Our starting design was a nanobody against an ArsR family transcriptional regulator from Methanoregula sp. Every structure and binding effect we'll discuss was predicted by computation, not measured.

The target: MPGRNVQYFTEKEEEFTHLLIGIGFPRTVAKVLVFLGNTSEATSRDIERGADLRQPEVSIAMQYLHERGWIASRLVRTNSIGRPQNLISLSRPIAEIIDHIQTEKEGEIRKKMALTRKIRNYVTPV

The starting nanobody: QVQLVESGGGLVQAGGSLRLSCAASGSTSNIYFMGWYRQAPGKQRDFLAVINRGGATSYADSVKGRFTISRDNAKNTAYLQMNSLKVEDTAVYYCAAAGTGFFSTAYWGQGTQVTVSS

Co-folded model of the target and the binder:
Amino acid sequence: MPGRNVQYFTEKEEEFTHLLIGIGFPRTVAKVLVFLGNTSEATSRDIERGADLRQPEVSIAMQYLHERGWIASRLVRTNSIGRPQNLISLSRPIAEIIDHIQTEKEGEIRKKMALTRKIRNYVTPV
Amino acid sequence: QVQLVESGGGLVQAGGSLRLSCAASGSTSNIYFMGWYRQAPGKQRDFLAVINRGGATSYADSVKGRFTISRDNAKNTAYLQMNSLKVEDTAVYYCAAAGTGFFSTAYWGQGTQVTVSS
Repeated sequence: MPGRNVQYFTEKEEEFTHLLIGIGFPRTVAKVLVFLGNTSEATSRDIERGADLRQPEVSIAMQYLHERGWIASRLVRTNSIGRPQNLISLSRPIAEIIDHIQTEKEGEIRKKMALTRKIRNYVTPV
Repeated sequence: QVQLVESGGGLVQAGGSLRLSCAASGSTSNIYFMGWYRQAPGKQRDFLAVINRGGATSYADSVKGRFTISRDNAKNTAYLQMNSLKVEDTAVYYCAAAGTGFFSTAYWGQGTQVTVSS
């Protein structure tokens, strides 16, 4: 029996990642968010491997997610002598994060549509 | 199957405090998030607070600083301490629980009424 499984994004997770990129999220942020969506807690190393990203990319993405209040980190000792591990987790369920994103994007779309109508009316009056 | 039972609701004067509890039973090993929502008559359900198994919390801006969520993992129970209550906090308060993952089912309690009088 294999000693461990290499985690890869499923076809649905890849599709979800592409959808997030398509609505304007940076690729690295989308990949980290999708990875954490299926994980309870993870080290930075776990995220690098699971999302197939380099350490600097993970660091930037985590900063983005942390500023949004969507991730938290905590120090945990695995034993009394070992170095503490920094564990990262979603602070909100992925469904709630998606609801927030949807509301945000719908608002942005409405504002842009209103601006395009004003532009049209400016050059082509009633 | 997960069952959620809220308690601690009731009538309280503005400026007062209440502590809500939500006990989970059944297949609780799959619960990662526990949270609180509320719904006033004629309004959509509002997110209030959530806590994950590791203790990380997140709050809606409208209750930040007044409400505190906590949990006791051994008892599979979440708590919502509500301070400085306002008439606008009057609503049915719902406990929710979910696991990790994109397909995790959310479980909901029956709700408990909180009424804040002036």

We'll number each chain sequentially. The binder's Phe33, Phe47, Val50 and Ser58 gathered around the target's Leu90–Pro93 stretch, while its Tyr32 and Thr100 rested on target Ser40. From CDR3, Phe102 reached a largely nonpolar patch on the target's helices, including Phe16, Val34 and Ile94. We'll call the best design at any moment the template.

## Trial 1: F33L+S58G

The binder's Phe33, in CDR1, lay against target Leu90, Arg92 and Pro93, and its Ser58, in CDR2, against Ser91 and Arg92. Predicted engagement of the target by the F33L+S58G variant waned sharply. No reliable pose emerged, so we can only suspect that the lost ring mattered.

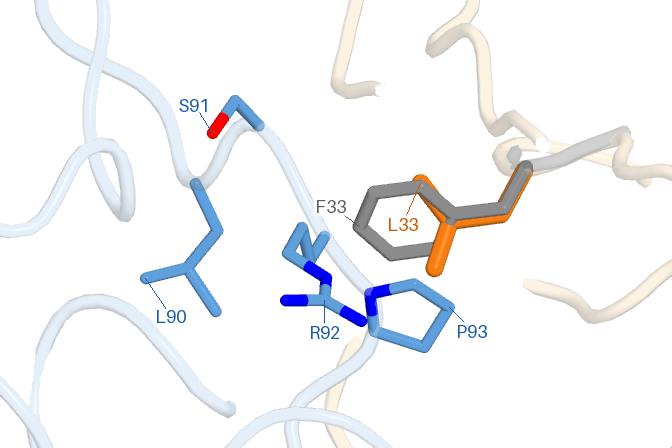
F33L overlaid on the template's pose, with the old side chain gray, the new one orange and target Leu90–Pro93 blue. Here and below, any dashes link polar atoms that lie close in one sampled model; the text follows the consensus of the predictions, so the two can differ.

## Trial 2: F33V+S58N

The same positions, facing target Leu90–Pro93, became valine and asparagine. The template remained by far the better predicted binder. The variant could not be placed confidently; perhaps valine was too small to cover that surface.

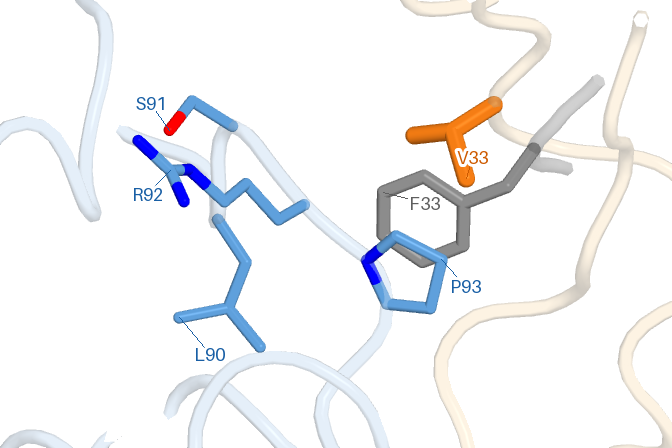
F33V beside target Leu90–Pro93.

## Trial 3: F33I+V50T

Binder Phe33 shared target Arg92 and Pro93 with Val50 of CDR2. With F33I+V50T, the binder was predicted to hold the target far less firmly. Its pose was uncertain too. Greasiness alone seemed insufficient at position 33, although each replacement had come with a second mutation.

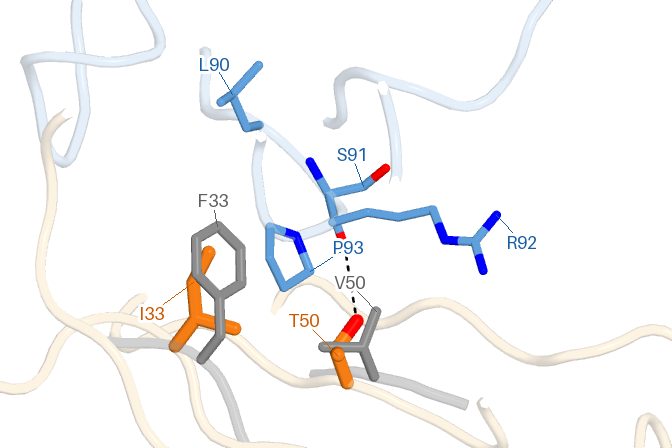
V50T and F33I near target Leu90–Pro93.

## Trial 4: Y32N+T100H

The binder's Tyr32 (CDR1) and Thr100 (CDR3) both touched target Ser40, the tyrosine also hydrogen-bonding to its backbone. Y32N+T100H modified both, and computed affinity fell. Asn32 kept the contact without the bond, and His100 only grazed target Gly37–Ser40, suggesting a looser fit.

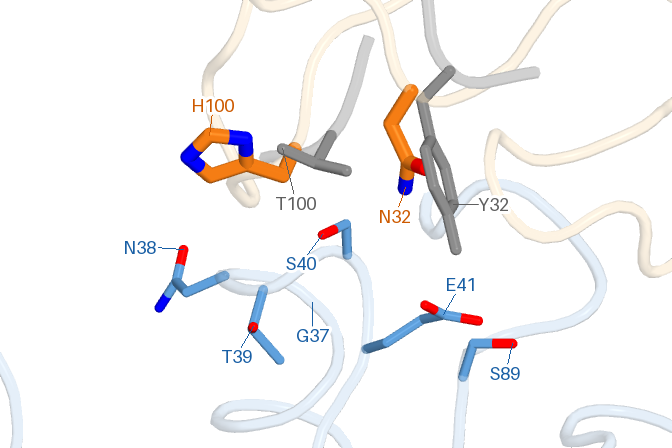
T100H and Y32N with target Gly37–Glu41 and Ser89.

## Trial 5: F33W+G54A

Consider F33W+G54A, which enlarged the ring lying on target Leu90, Arg92 and Pro93 and added a methyl to a CDR2 glycine that skimmed target Glu41 and Arg74. It greatly worsened predicted binding. Without a dependable pose, we had no contacts to explain why.

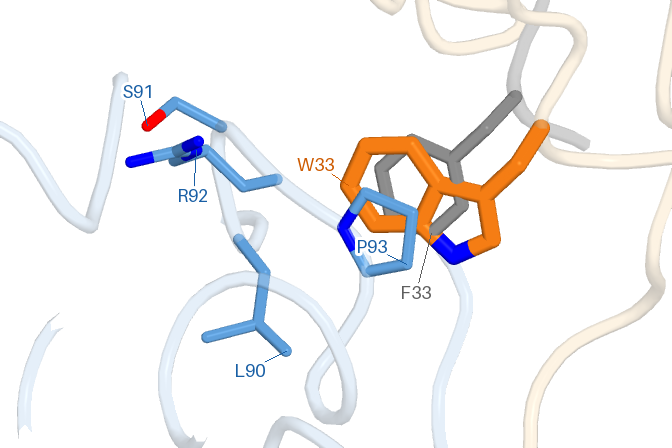
F33W beside target Leu90–Pro93.

## Trial 6: F33Y+T100L

Here binder Phe33, on target Leu90, Arg92 and Pro93, acquired a hydroxyl, and Thr100, on target Ser40, became leucine. Predicted engagement intensified, and this variant became the template.

Tyr33 kept target Arg92 and Pro93, Leu100 spread across Asn38, Thr39 and Ser40, and binder Ala56 picked up target Ser91. Broader packing with the ring preserved may explain the gain.

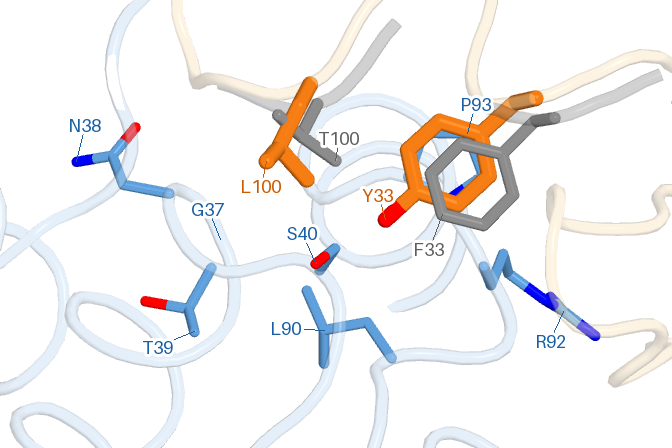
F33Y and T100L with target Gly37–Ser40, Leu90, Arg92 and Pro93.

## Trial 7: Y32F+Y33D

Binder Tyr32 still bonded to target Ser40, and Tyr33 covered Arg92 and Pro93. Against Y32F+Y33D, the template was predicted to be much the better binder. The variant had no trustworthy pose. You might expect aspartate to suit a nearby arginine, but charge apparently could not replace the ring.

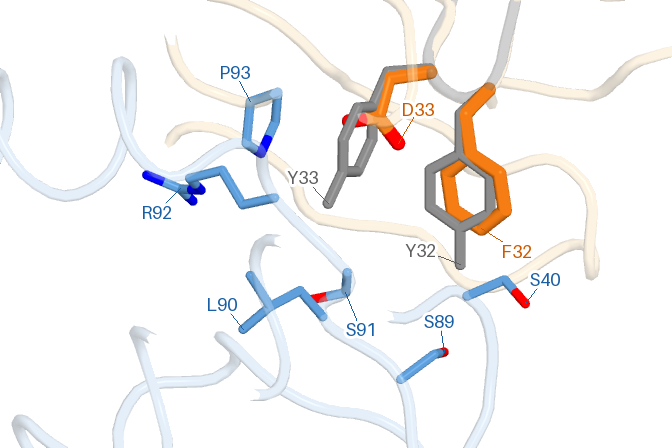
Y33D and Y32F overlaid on the template's pose, near target Ser40 and Ser89–Pro93.

## Trial 8: Y32F+V50N

Binder Tyr32, at target Ser40, again lost its hydroxyl, while Val50, against target Arg92 and Pro93, became asparagine. With Y32F+V50N, the modelled binder held the target more firmly, and both mutations were carried forward.

Phe32 touched Ser40 without a hydrogen bond. Asn50 bonded to the backbone of target Ser91 and lay against Ser91 and Arg92, so its amide plausibly suited this loop. Among other shifts, binder Gly54 and Ala56 engaged target Arg74 and Tyr33 regained Leu90, while binder Asn52 lost its bond to Leu90.

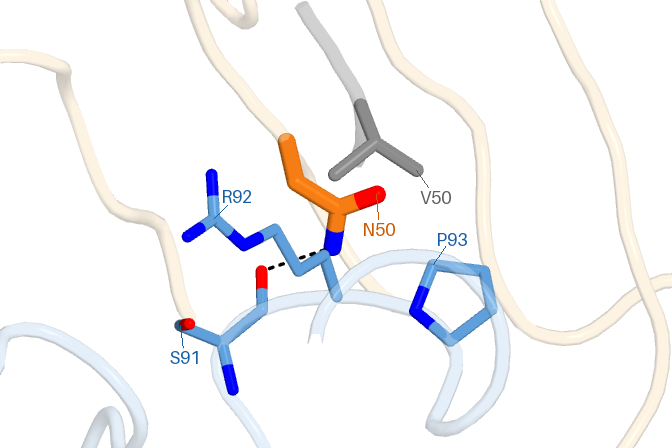
V50N beside target Ser91, Arg92 and Pro93.

## Trial 9: Y33T+F102H

Binder Tyr33 rested on target Leu90, Arg92 and Pro93, and Phe102 on target Phe16, Val34, Gly37, Asn38 and Ile94. Through Y33T+F102H both were replaced, and predicted affinity fell steeply. No convincing pose remained, possibly because two packing sites were disturbed at once.

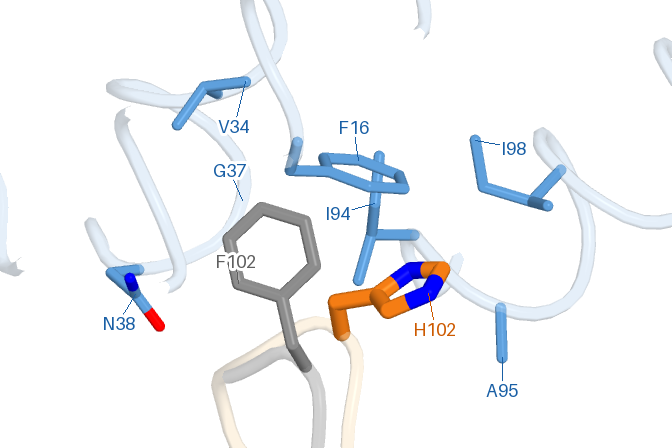
F102H overlaid on the template's pose, among target residues including Phe16, Val34 and Ile94.

## Trial 10: G55S+F102E

Take G55S+F102E, which altered a CDR2 glycine brushing target Arg74 and the phenylalanine on the helical patch. It made computed binding much worse.

Ser55 made no lasting contact. Glu102 touched target Phe16 and hydrogen-bonded to Asn38, but gave up Val34, Gly37 and Ile94. A charge probably fitted this nonpolar surface poorly, though the binder's bond to Arg74 also disappeared.

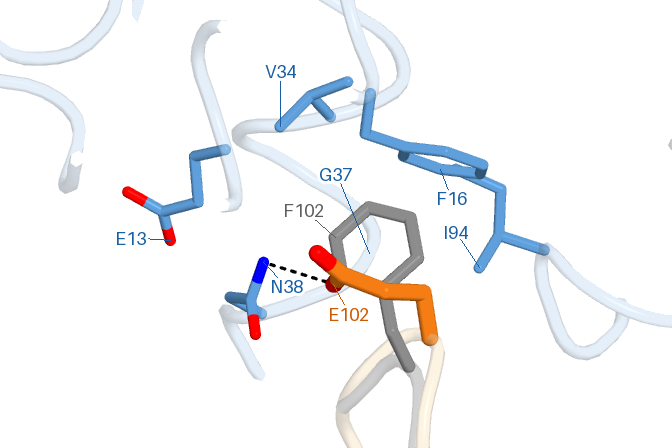
F102E with target Glu13, Phe16, Val34, Gly37, Asn38 and Ile94.

## Trial 11: L100V+F103Y

In CDR3, Leu100 now touched target Thr39 and Ser40, and Phe103 leaned on target Lys12. Modelled engagement by the L100V+F103Y variant strengthened, making it the template.

Val100 covered target Asn38 as well, Tyr103 only brushed Lys12 and Phe16, and binder Phe32 gained target Glu41. The compact valine may have fitted the loop better, but neither mutation was tested alone.

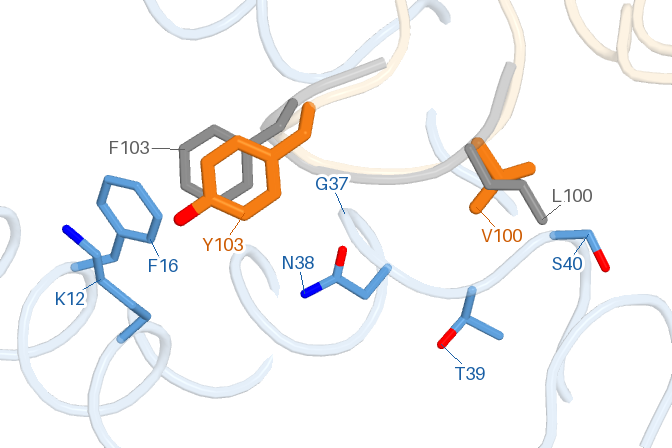
L100V and F103Y with target Lys12, Phe16 and Gly37–Ser40.

## Trial 12: N50H+F102Y

Binder Asn50 bonded to target Ser91, and Phe102 occupied the helical patch. When N50H+F102Y went ahead, the template stayed the better predicted binder.

His50 touched target Arg92 and Pro93 but lacked the Ser91 bond. Tyr102 hydrogen-bonded to target Glu13 and the Val34 backbone while losing Ile94. The new bonds apparently did not repay what was lost.

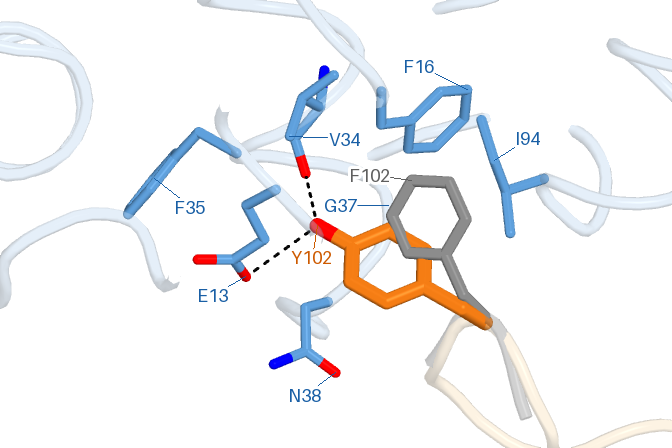
F102Y among target residues including Glu13, Phe16, Val34 and Ile94.

## Trial 13: Y33W+Y103W

Binder Tyr33 sat on target Leu90, Arg92 and Pro93, while Tyr103 skimmed Lys12 and Phe16. With Y33W+Y103W, the binder was expected to hold the target less firmly.

Trp33 kept those partners and bonded to the Leu90 backbone, and Trp103 hardly reached Lys12. Binder Asn50, however, lost its packing against target Ser91 and Arg92, hinting that the larger ring at 33 disturbed its neighbours.

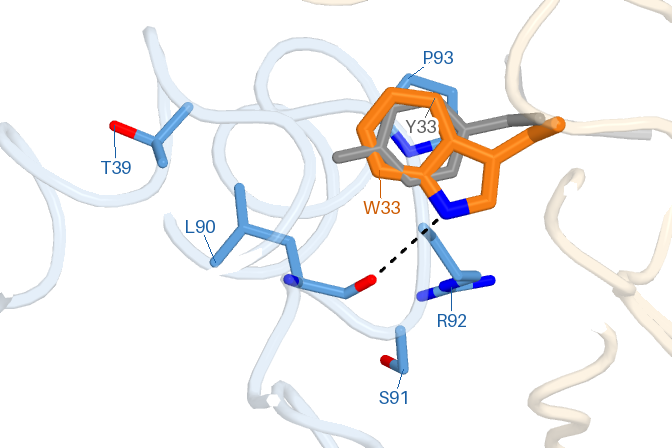
Y33W with target Thr39 and Leu90–Pro93.

## Trial 14: G54L+A98V

The backbone of binder Gly54 bonded to target Arg74, and Ala98, in CDR3, touched target Pro93. The binder was modified through G54L+A98V, and its computed affinity dropped.

Val98 kept Pro93. Leu54 lay against target Glu41 and Arg74, but the backbone bond was gone. Glycine may have allowed a loop shape that a side chain discouraged.

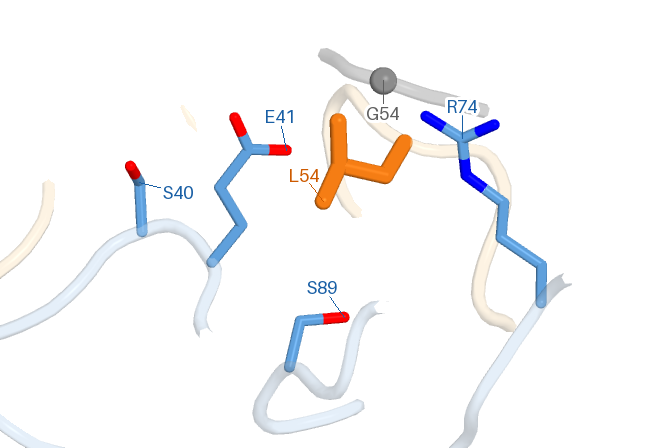
G54L near target Ser40, Glu41, Arg74 and Ser89.

## Trial 15: Y33E+A56Y

Now consider Y33E+A56Y, which replaced the ring on target Leu90, Arg92 and Pro93 and the CDR2 alanine on target Arg74. It severely worsened predicted binding. The pose was unresolved, but the result echoed the other trials that removed this ring.

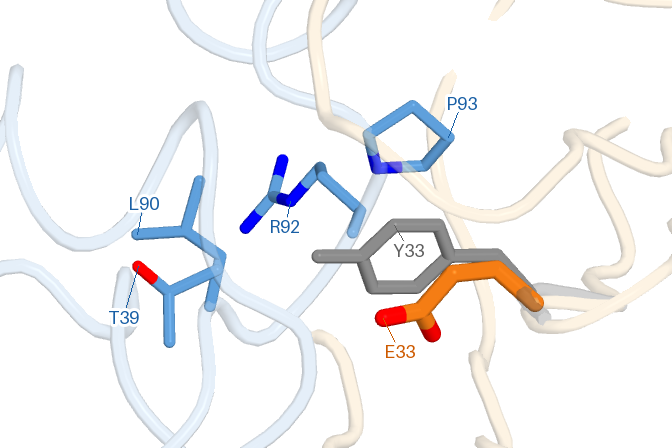
Y33E overlaid on the template's pose, near target Thr39, Leu90, Arg92 and Pro93.

## Trial 16: G101A+F102S

Binder Gly101 bonded backbone to backbone with target Gly37, beside Phe102 on the helical patch. Predicted engagement by the G101A+F102S variant waned drastically.

Ala101 lost that bond and merely grazed target Gly37 and Asn38. Ser102 hydrogen-bonded to Asn38 but left the nonpolar patch uncovered. Either loss could have contributed.

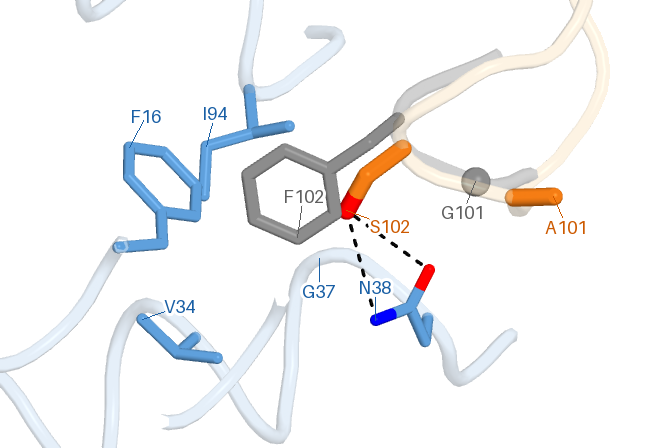
F102S and G101A with target Phe16, Val34, Gly37, Asn38 and Ile94.

## What the target wanted

The best design came from trial 11. It carried Y32F+F33Y+V50N+T100V+F103Y and was predicted to bind far better than the start, with a confidently modelled interface.

Its sequence: QVQLVESGGGLVQAGGSLRLSCAASGSTSNIFYMGWYRQAPGKQRDFLANINRGGATSYADSVKGRFTISRDNAKNTAYLQMNSLKVEDTAVYYCAAAGVGFYSTAYWGQGTQVTVSS

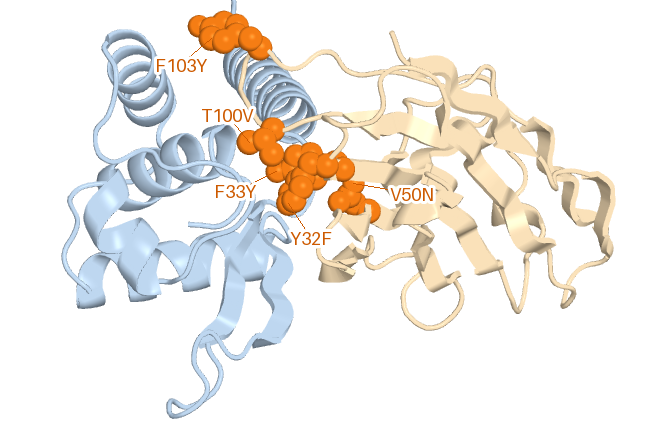
The final complex, with the target pale blue, the binder pale orange and the side chains changed from the start as orange spheres.

So what should you take away? The predictions favored two aromatic anchors on the binder: tyrosine or phenylalanine at 33, against target Leu90, Arg92 and Pro93, and phenylalanine at 102, against target Phe16, Val34 and Ile94.

Around these, they favored asparagine at 50 for the target's Ser91 backbone, and a ring at 32 with a modest aliphatic side chain at 100 for its Ser40 loop. Glycines at 54 and 101 supplied backbone bonds to target Arg74 and Gly37. The unchanged framework contributed too, with Tyr37, Trp108 and a salt bridge from Arg45 meeting target Glu96.

Because mutations came in pairs, these preferences are inferences. With that caution, the predictions argued against nonaromatic residues or tryptophan at 33, more polar or charged residues at 102, and side chains at 54 or 101.